# Fitting a minibinder to a phosphohistidine phosphatase

How can a small protein cover greasy side chains while satisfying the charged groups around them? That is the problem on this phosphohistidine phosphatase from Cyclonatronum, where isoleucine, valine and tryptophan lie beside arginine and lysine. All structures and outcomes here come from computation, with no affinity ever measured.

Target: MKTLYLFRHCKSDWSADFQRDFDRPLNERGRGDAPMMCDILRSVLSPSETCIASSPSVRTRQTIEPLIQHWSEARRGAIDWNENLYESGRSAYMEVIKETPDTFDNLLIVGHNPSIQDTTEFLVSGHRLDELVHVATGTLLCLTMNLRSWKQAGADHAIIRWMLTPRIVKKVRQV

Starting binder, 79 residues: SEAFARFLEIMANAWGDQTLEDLSDNPAIAEILRRAGFRPRYARALKYSEEELRSLFEMLQDALTPEGRERHRARARRR

In silico complex, binder last:
Amino acid sequence: MKTLYLFRHCKSDWSADFQRDFDRPLNERGRGDAPMMCDILRSVLSPSETCIASSPSVRTRQTIEPLIQHWSEARRGAIDWNENLYESGRSAYMEVIKETPDTFDNLLIVGHNPSIQDTTEFLVSGHRLDELVHVATGTLLCLTMNLRSWKQAGADHAIIRWMLTPRIVKKVRQV
Amino acid sequence: SEAFARFLEIMANAWGDQTLEDLSDNPAIAEILRRAGFRPRYARALKYSEEELRSLFEMLQDALTPEGRERHRARARRR
């Protein structure tokens, strides 16, 4: 069993002073949502059994910071800050998945739409599933694949175990 | 429990037209979904059993409340 977590960065600030899209930071809501979503990750991830890859953009770094802020340099240094997760579509996400060492049963990818939505739809059905799965900012997806090796990942290999948005999580927190 | 029933209403409303097909066979859950106005359609990838929804609810309680985080830490220390 291989478990894939896909995490789209939290809401960003289009009105902030940034020079490049790469530098666009989280907005106030996104900065509030990130710690909450990272609490979920902290609860479900086994750090020794989880490989982490992330787009290196400012907004994805800020999204994951609440999870990793107290990690050792060695542990933070193991994170794959992968530039292809910023600009290349689904193919870059599939490459990261397939190249994950089989010693890890869990993979976390922090990234962007449309690539996260496209990757999810591909893994679940092998086709684009217009309007079937909407991946809003701050969404955390948990997918499972009944595979012996990450290299076997492909079309129609995954089941969505859950999909949580910040809006859902805020409502559940009030229960 | 009331909390779990409230959780099911939240999940049904948040997903809108997405389907919870496996839940339609449980009368108590089907009634909760019906009251929430749930209308299934193309969400075959979001198939949740009652057991899976209870497990998700417990995970969220562990992650999102001080009491749940304390229970989670206690379990982690026993490993």
């Amino acid at each position: 069993m291989k478990t894939l977590y896909l995490f789209r960065h939290c809401k960003s600030d289009w009105s902030a002073d940034f020079q490049r899209d790469f530098d666009r930071p989280l907005n106030e809501r996104g900065r509030g949502d990130a710690p909450m979503m990272c609490d979920i990750l902290r609860s479900v991830l086994s750090p020794s059994e989880t490989c982490i890859a992330s787009s290196p953009s400012v907004r994805t770094r800020q999204t994951i910071e609440p999870l990793i802020q107290h990690w050792s340099e060695a542990r933070r240094g193991a994170i794959d800050w992968n530039e292809n997760l910023y600009e290349s579509g689904r193919s870059a996400y599939m490459e990261v998945i397939k190249e994950t060492p089989d010693t890890f049963d869990n993979l976390l990818i922090v990234g962007h739409n449309p690539s996260i939505q496209d990757t999810t739809e591909f893994l679940v059905s092998g086709h684009r599933l217009d309007e079937l799965v909407h991946v809003a900012t701050g969404t955390l997806l948990c997918l499972t694949m009944n595979l012996r090796s990450w290299k076997q990942a492909g079309a129609d290999h995954a089941i969505i175990r859950w999909m949580l948005t910040p809006r859902i999580v805020k409502k559940v927190r009030q229960v | 429990s009331e909390a779990f029933a409230r959780f099911l209403e939240i999940m049904a409303n948040a997903w809108g037209d997405q389907t919870l097909e496996d839940l339609s066979d449980n009368p108590a859950i089907a009634e909760i979904l019906r009251r929430a106005g749930f209308r299934p359609r193309y969400a075959r990838a979001l198939k949740y059993s009652e057991e899976e929804l209870r497990s998700l609810f417990e995970m969220l309680q562990d992650a999102l409340t001080p009491e749940g985080r304390e229970r989670h830490r206690a379990r982690a220390r026993r490993r």

Every swap is in the binder, and each variant is compared with the parent, the best design so far.

## The nonpolar face of helices 1 and 3

Is L64I likely to strengthen binding?

Prediction: No, it probably weakens it. In helix 3, L64 rests against target V169 and R173. Isoleucine keeps these and adds I40 and V172, but the binder shifts. Branching nearer the backbone may spoil the fit despite the extra contacts.

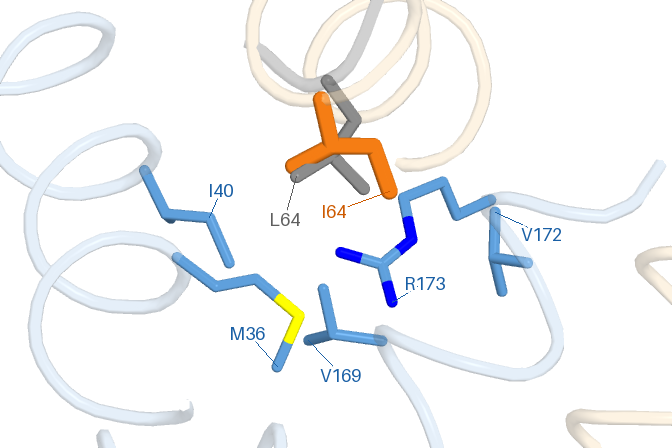
L64I beside target I40, V169, V172 and R173, with the old side chain gray, the new one orange and target residues blue. Throughout, dashed lines are the polar contacts of just the one model drawn; a bond that most other predictions lack is treated as absent in the text.

Does the variant with I10Y and A43V improve binding?

Prediction: No, it is a large regression. I10 in helix 1 lies against target K171 and V172, while loop residue A43 grazes target L132. The variant has no reliable placement. Added bulk could crowd either spot, and we cannot tell which.

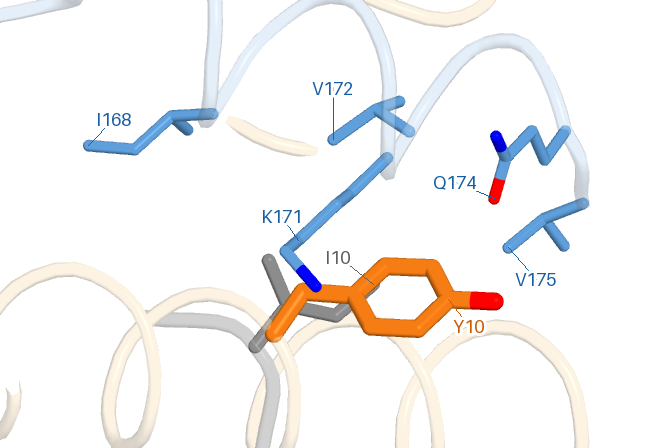
I10Y near target I168, K171 and V172.

Does A3S leave affinity intact?

Prediction: No, affinity drops. Both side chains only brush target V175, so the contacts do not explain this. Serine's lower preference for helices might unsettle helix 1.

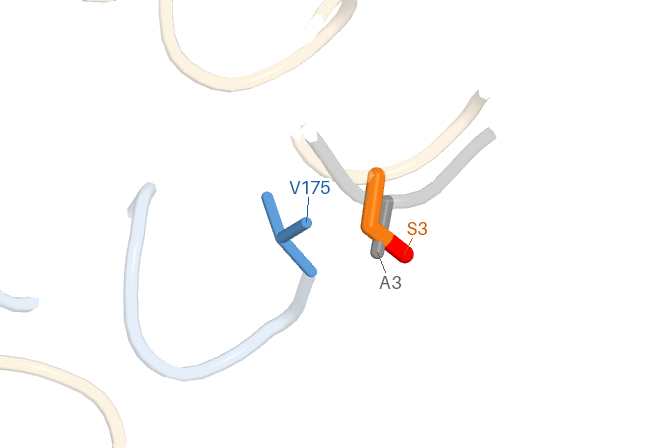
A3S beside target V175.

Do M59I and L64R cost us anything in binding?

Prediction: Yes, a great deal. In helix 3, M59 nestles among target I40, V44 and W162, and L64 meets V169 and R173. The variant finds no convincing arrangement. Isoleucine lacks methionine's flexible reach, and arginine brings positive charge toward target R173; either could be responsible.

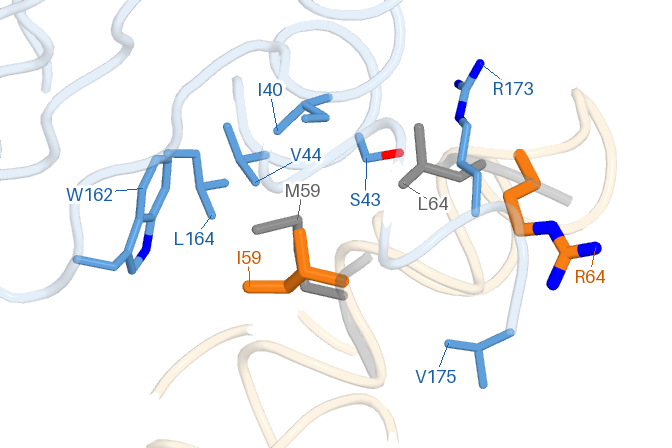
M59I and L64R near target I40, V44, W162 and R173.

## The loop after helix 1 and its neighbours

Are Q18I and I32E likely to strengthen binding?

Prediction: Yes, likely. Loop residue Q18 hydrogen-bonds to the backbone of target L132, whereas isoleucine lightly touches H134 and A136. Position 32, in helix 2, has no lasting contact either way.

The binder repositions, giving up its M11 contact with target I168 and its Y48 contacts with target R161. In exchange, binder D17 engages target R167 and forms a salt bridge with K171, and the binder's E21 backbone bonds to target K11. These polar links may explain the gain, though neither swap can take sole credit. This variant becomes the parent.

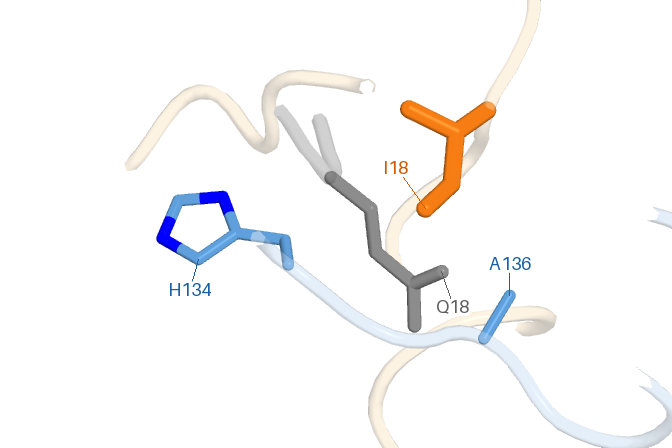
Q18I near target H134 and A136, with the old binder laid onto the new pose.

Does the variant with N26R and L56M represent an improvement?

Prediction: No, binding is much worse. Loop residue N26 sits against target W14, and L56 in helix 3 against target W162 and L164. The variant cannot be placed with confidence. Longer side chains may fit poorly at either tryptophan.

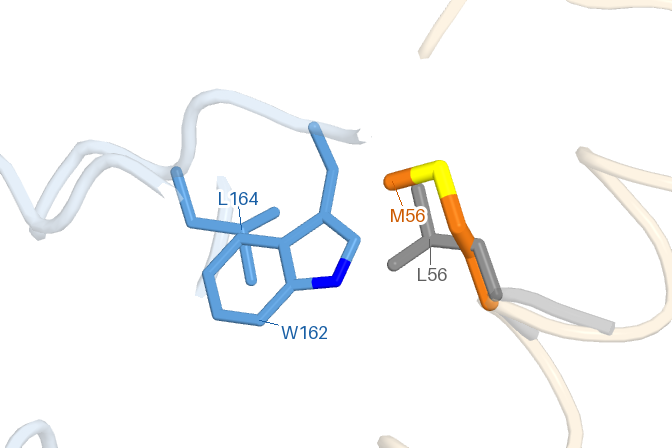
L56M beside target W162 and L164.

Does A28E leave affinity intact?

Prediction: Yes, it is intact. This helix 2 position makes no persistent target contact before or after, so the new charge probably faces water. The parent stays.

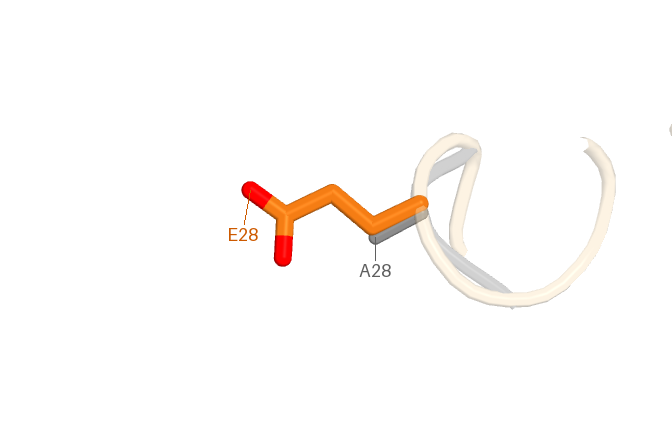
A28E, with no target residue close enough to draw.

## Helix 4 and the connecting loops

Do R69K and R77V, both in helix 4, cost us any binding?

Prediction: No, binding holds. R69 lies against target D39, and lysine adds a salt bridge there. Position 77 remains out of contact, while binder R73 is no longer close to the like-charged target R42. These changes look helpful but bring no net gain, perhaps because water screens exposed charges. The parent stays.

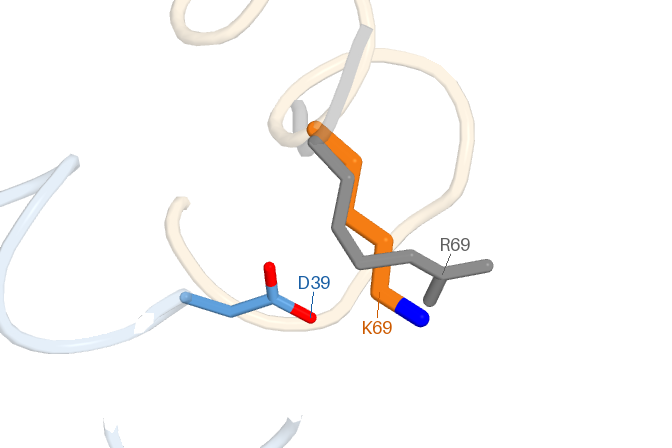
R69K beside target D39.

Are A45S and R75L likely to strengthen binding?

Prediction: No, they are probably neutral. Loop position 45 loses a faint touch on target E131, and position 75 in helix 4 loses a hydrogen bond to the target's R42 backbone. Binder R41 gains contact with target H134. The lost contacts seem dispensable or offset, and neither swap is kept.

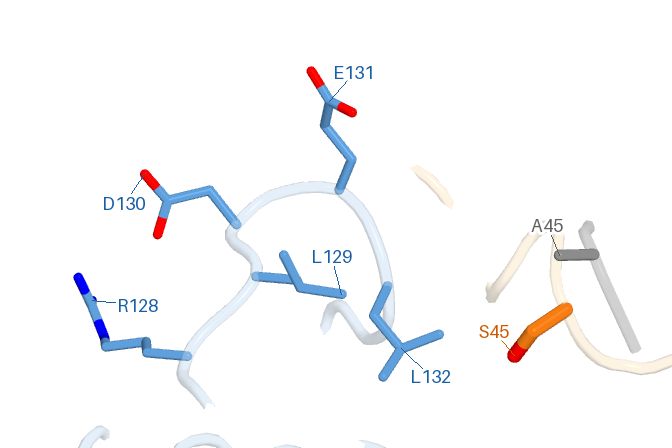
A45S near target E131 and L132.

Does N26Q improve binding?

Prediction: No, it is a large regression. With one extra methylene, this loop residue leaves target W14 and the binder shifts. Binder D17 and E21 lose their bonds to target R167, K171 and K11. New contacts, from binder M11 to target I168 and binder W15 to target W162 and M163, apparently cannot compensate. Asparagine's short length seems important, which also fits the variant containing N26R.

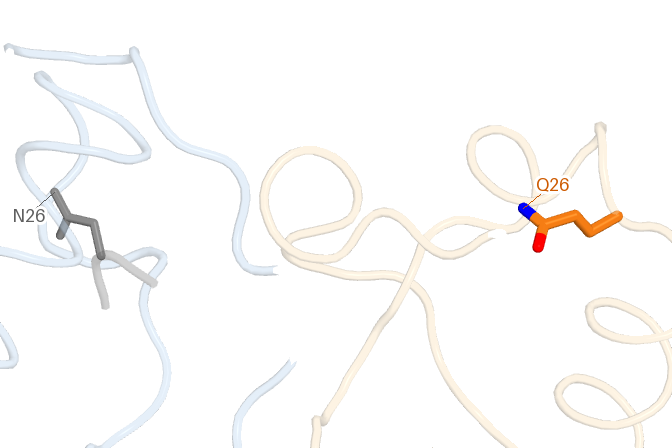
N26Q, with the old binder laid onto the new pose and no target residue close enough to draw.

Does I29T leave affinity intact?

Prediction: It actually increases. Neither residue at this helix 2 position holds a target contact, though binder R41 now rests on target H134. That contact also appeared in a neutral variant, so it explains little; an indirect effect on the binder's shape is possible. This becomes the parent.

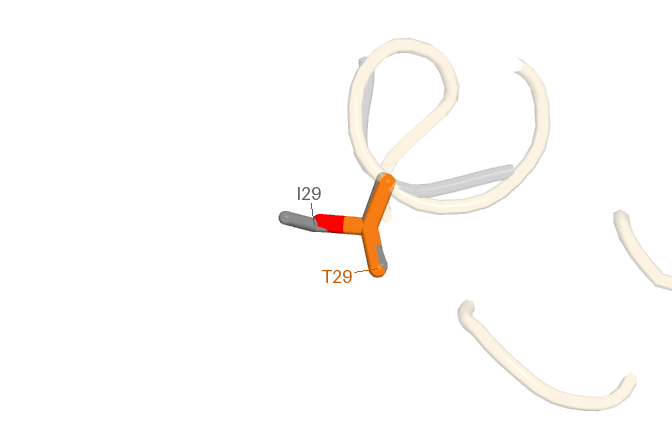
I29T, with no target residue close enough to draw.

Do D25F and R39L cost us anything in binding?

Prediction: Yes, much is lost. Loop residue D25 forms salt bridges with target K11 and R24, hydrogen-bonds to S12 and W14, and touches T137. Binder R39, in another loop, only skims target H134. Neither replacement keeps contact, and the binder moves, breaking salt bridges from its D17 and D22 to target K171 and R29. Some contacts form near target I168, R161 and M163. Losing the aspartate's polar network is the likelier cause, although the swaps are not tested separately.

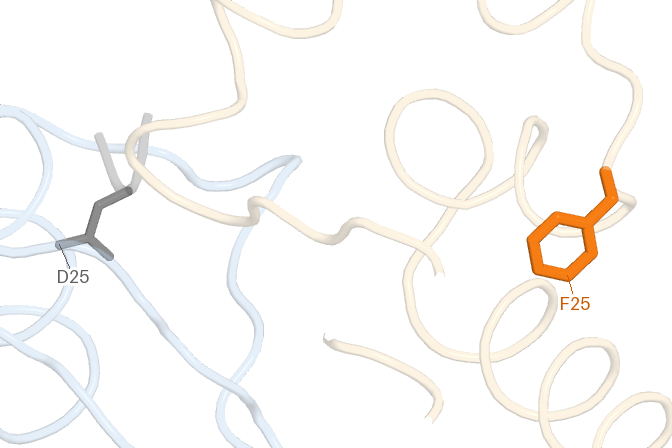
D25F, with the old binder laid onto the new pose and no target residue close enough to draw.

Is F38L likely to strengthen binding?

Prediction: No, it probably weakens it. Loop residue F38 lies against target H134, and leucine loses that contact. A broad aromatic ring presumably meets the histidine better than a smaller aliphatic group.

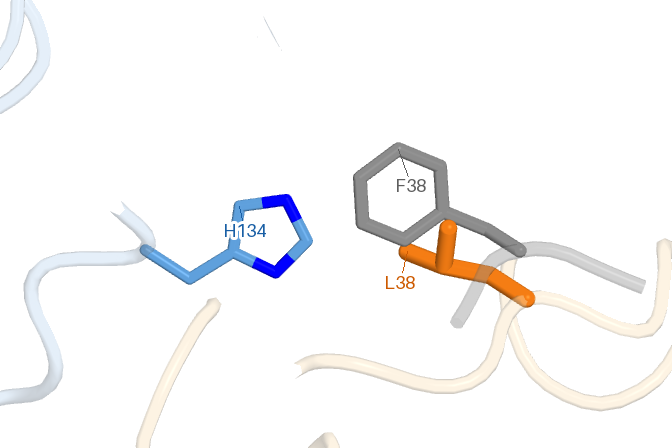
F38L near target H134.

Does the variant with P40T and D62H represent an improvement?

Prediction: No, a regression. Loop position 40 still touches target H134, but position 62 in helix 3 trades its hydrogen bond to target S43 for a glancing contact. Binder H72 also loses S43, and binder R73 loses its salt bridge to target D39. This disruption may explain the decline, though removing proline could also loosen the loop.

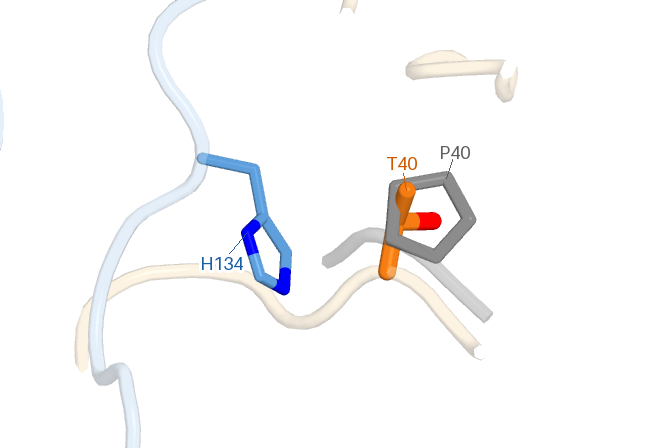
P40T beside target H134.

Do L20P and T65S leave affinity intact?

Prediction: Affinity actually rises. Neither loop position keeps a target contact, before or after. Binder I18 settles onto target A136, and the binder's S24 backbone bonds to target K11, while binder D25 releases K11 and binder R41 stops packing against target H134. Proline may steady the loop, but the swaps' effects cannot be separated. Both are kept.

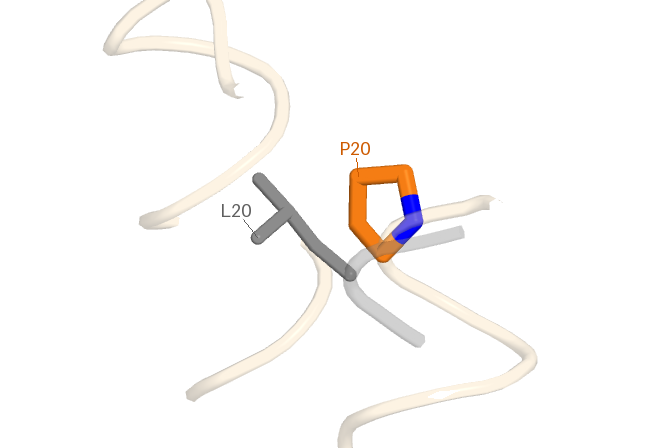
L20P, with no target residue close enough to draw.

## The assembled interface

The best design carries Q18I, L20P, I29T, I32E and T65S. Its modelled interface is confident, and it is predicted to bind far better than the start.

Final binder: SEAFARFLEIMANAWGDITPEDLSDNPATAEELRRAGFRPRYARALKYSEEELRSLFEMLQDALSPEGRERHRARARRR

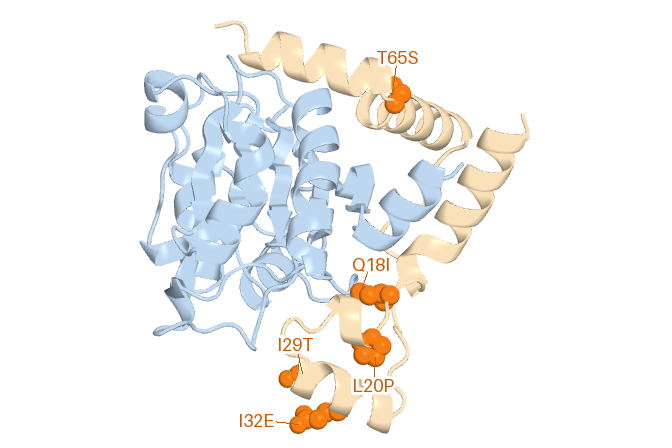
The whole final complex, with the target pale blue, the binder pale orange and side chains that differ from the start as orange spheres.

What does this target want? The predictions favor closely fitted nonpolar side chains: binder F7, I10 and A14 along target I168, K171 and V172; binder L56, M59 and L60 over target I40, V44, W162 and L164; and leucine at binder position 64, against target V169 and R173.

They also favor an acidic binder loop, with D17 facing target K171, D22 facing R29 and R167, and D25 bonded to S12, W14 and R24. A short asparagine at binder position 26 suits target W14, and an aromatic ring at 38 suits target H134. At the rim, binder D62 bonds to target S43, and a positive side chain at binder position 69 meets target D39.

The predictions argue against lengthening residue 26, stripping out the polar anchors, or assuming that similar nonpolar residues are interchangeable. Positions without direct contact deserve attention too, since most of the retained swaps lie there.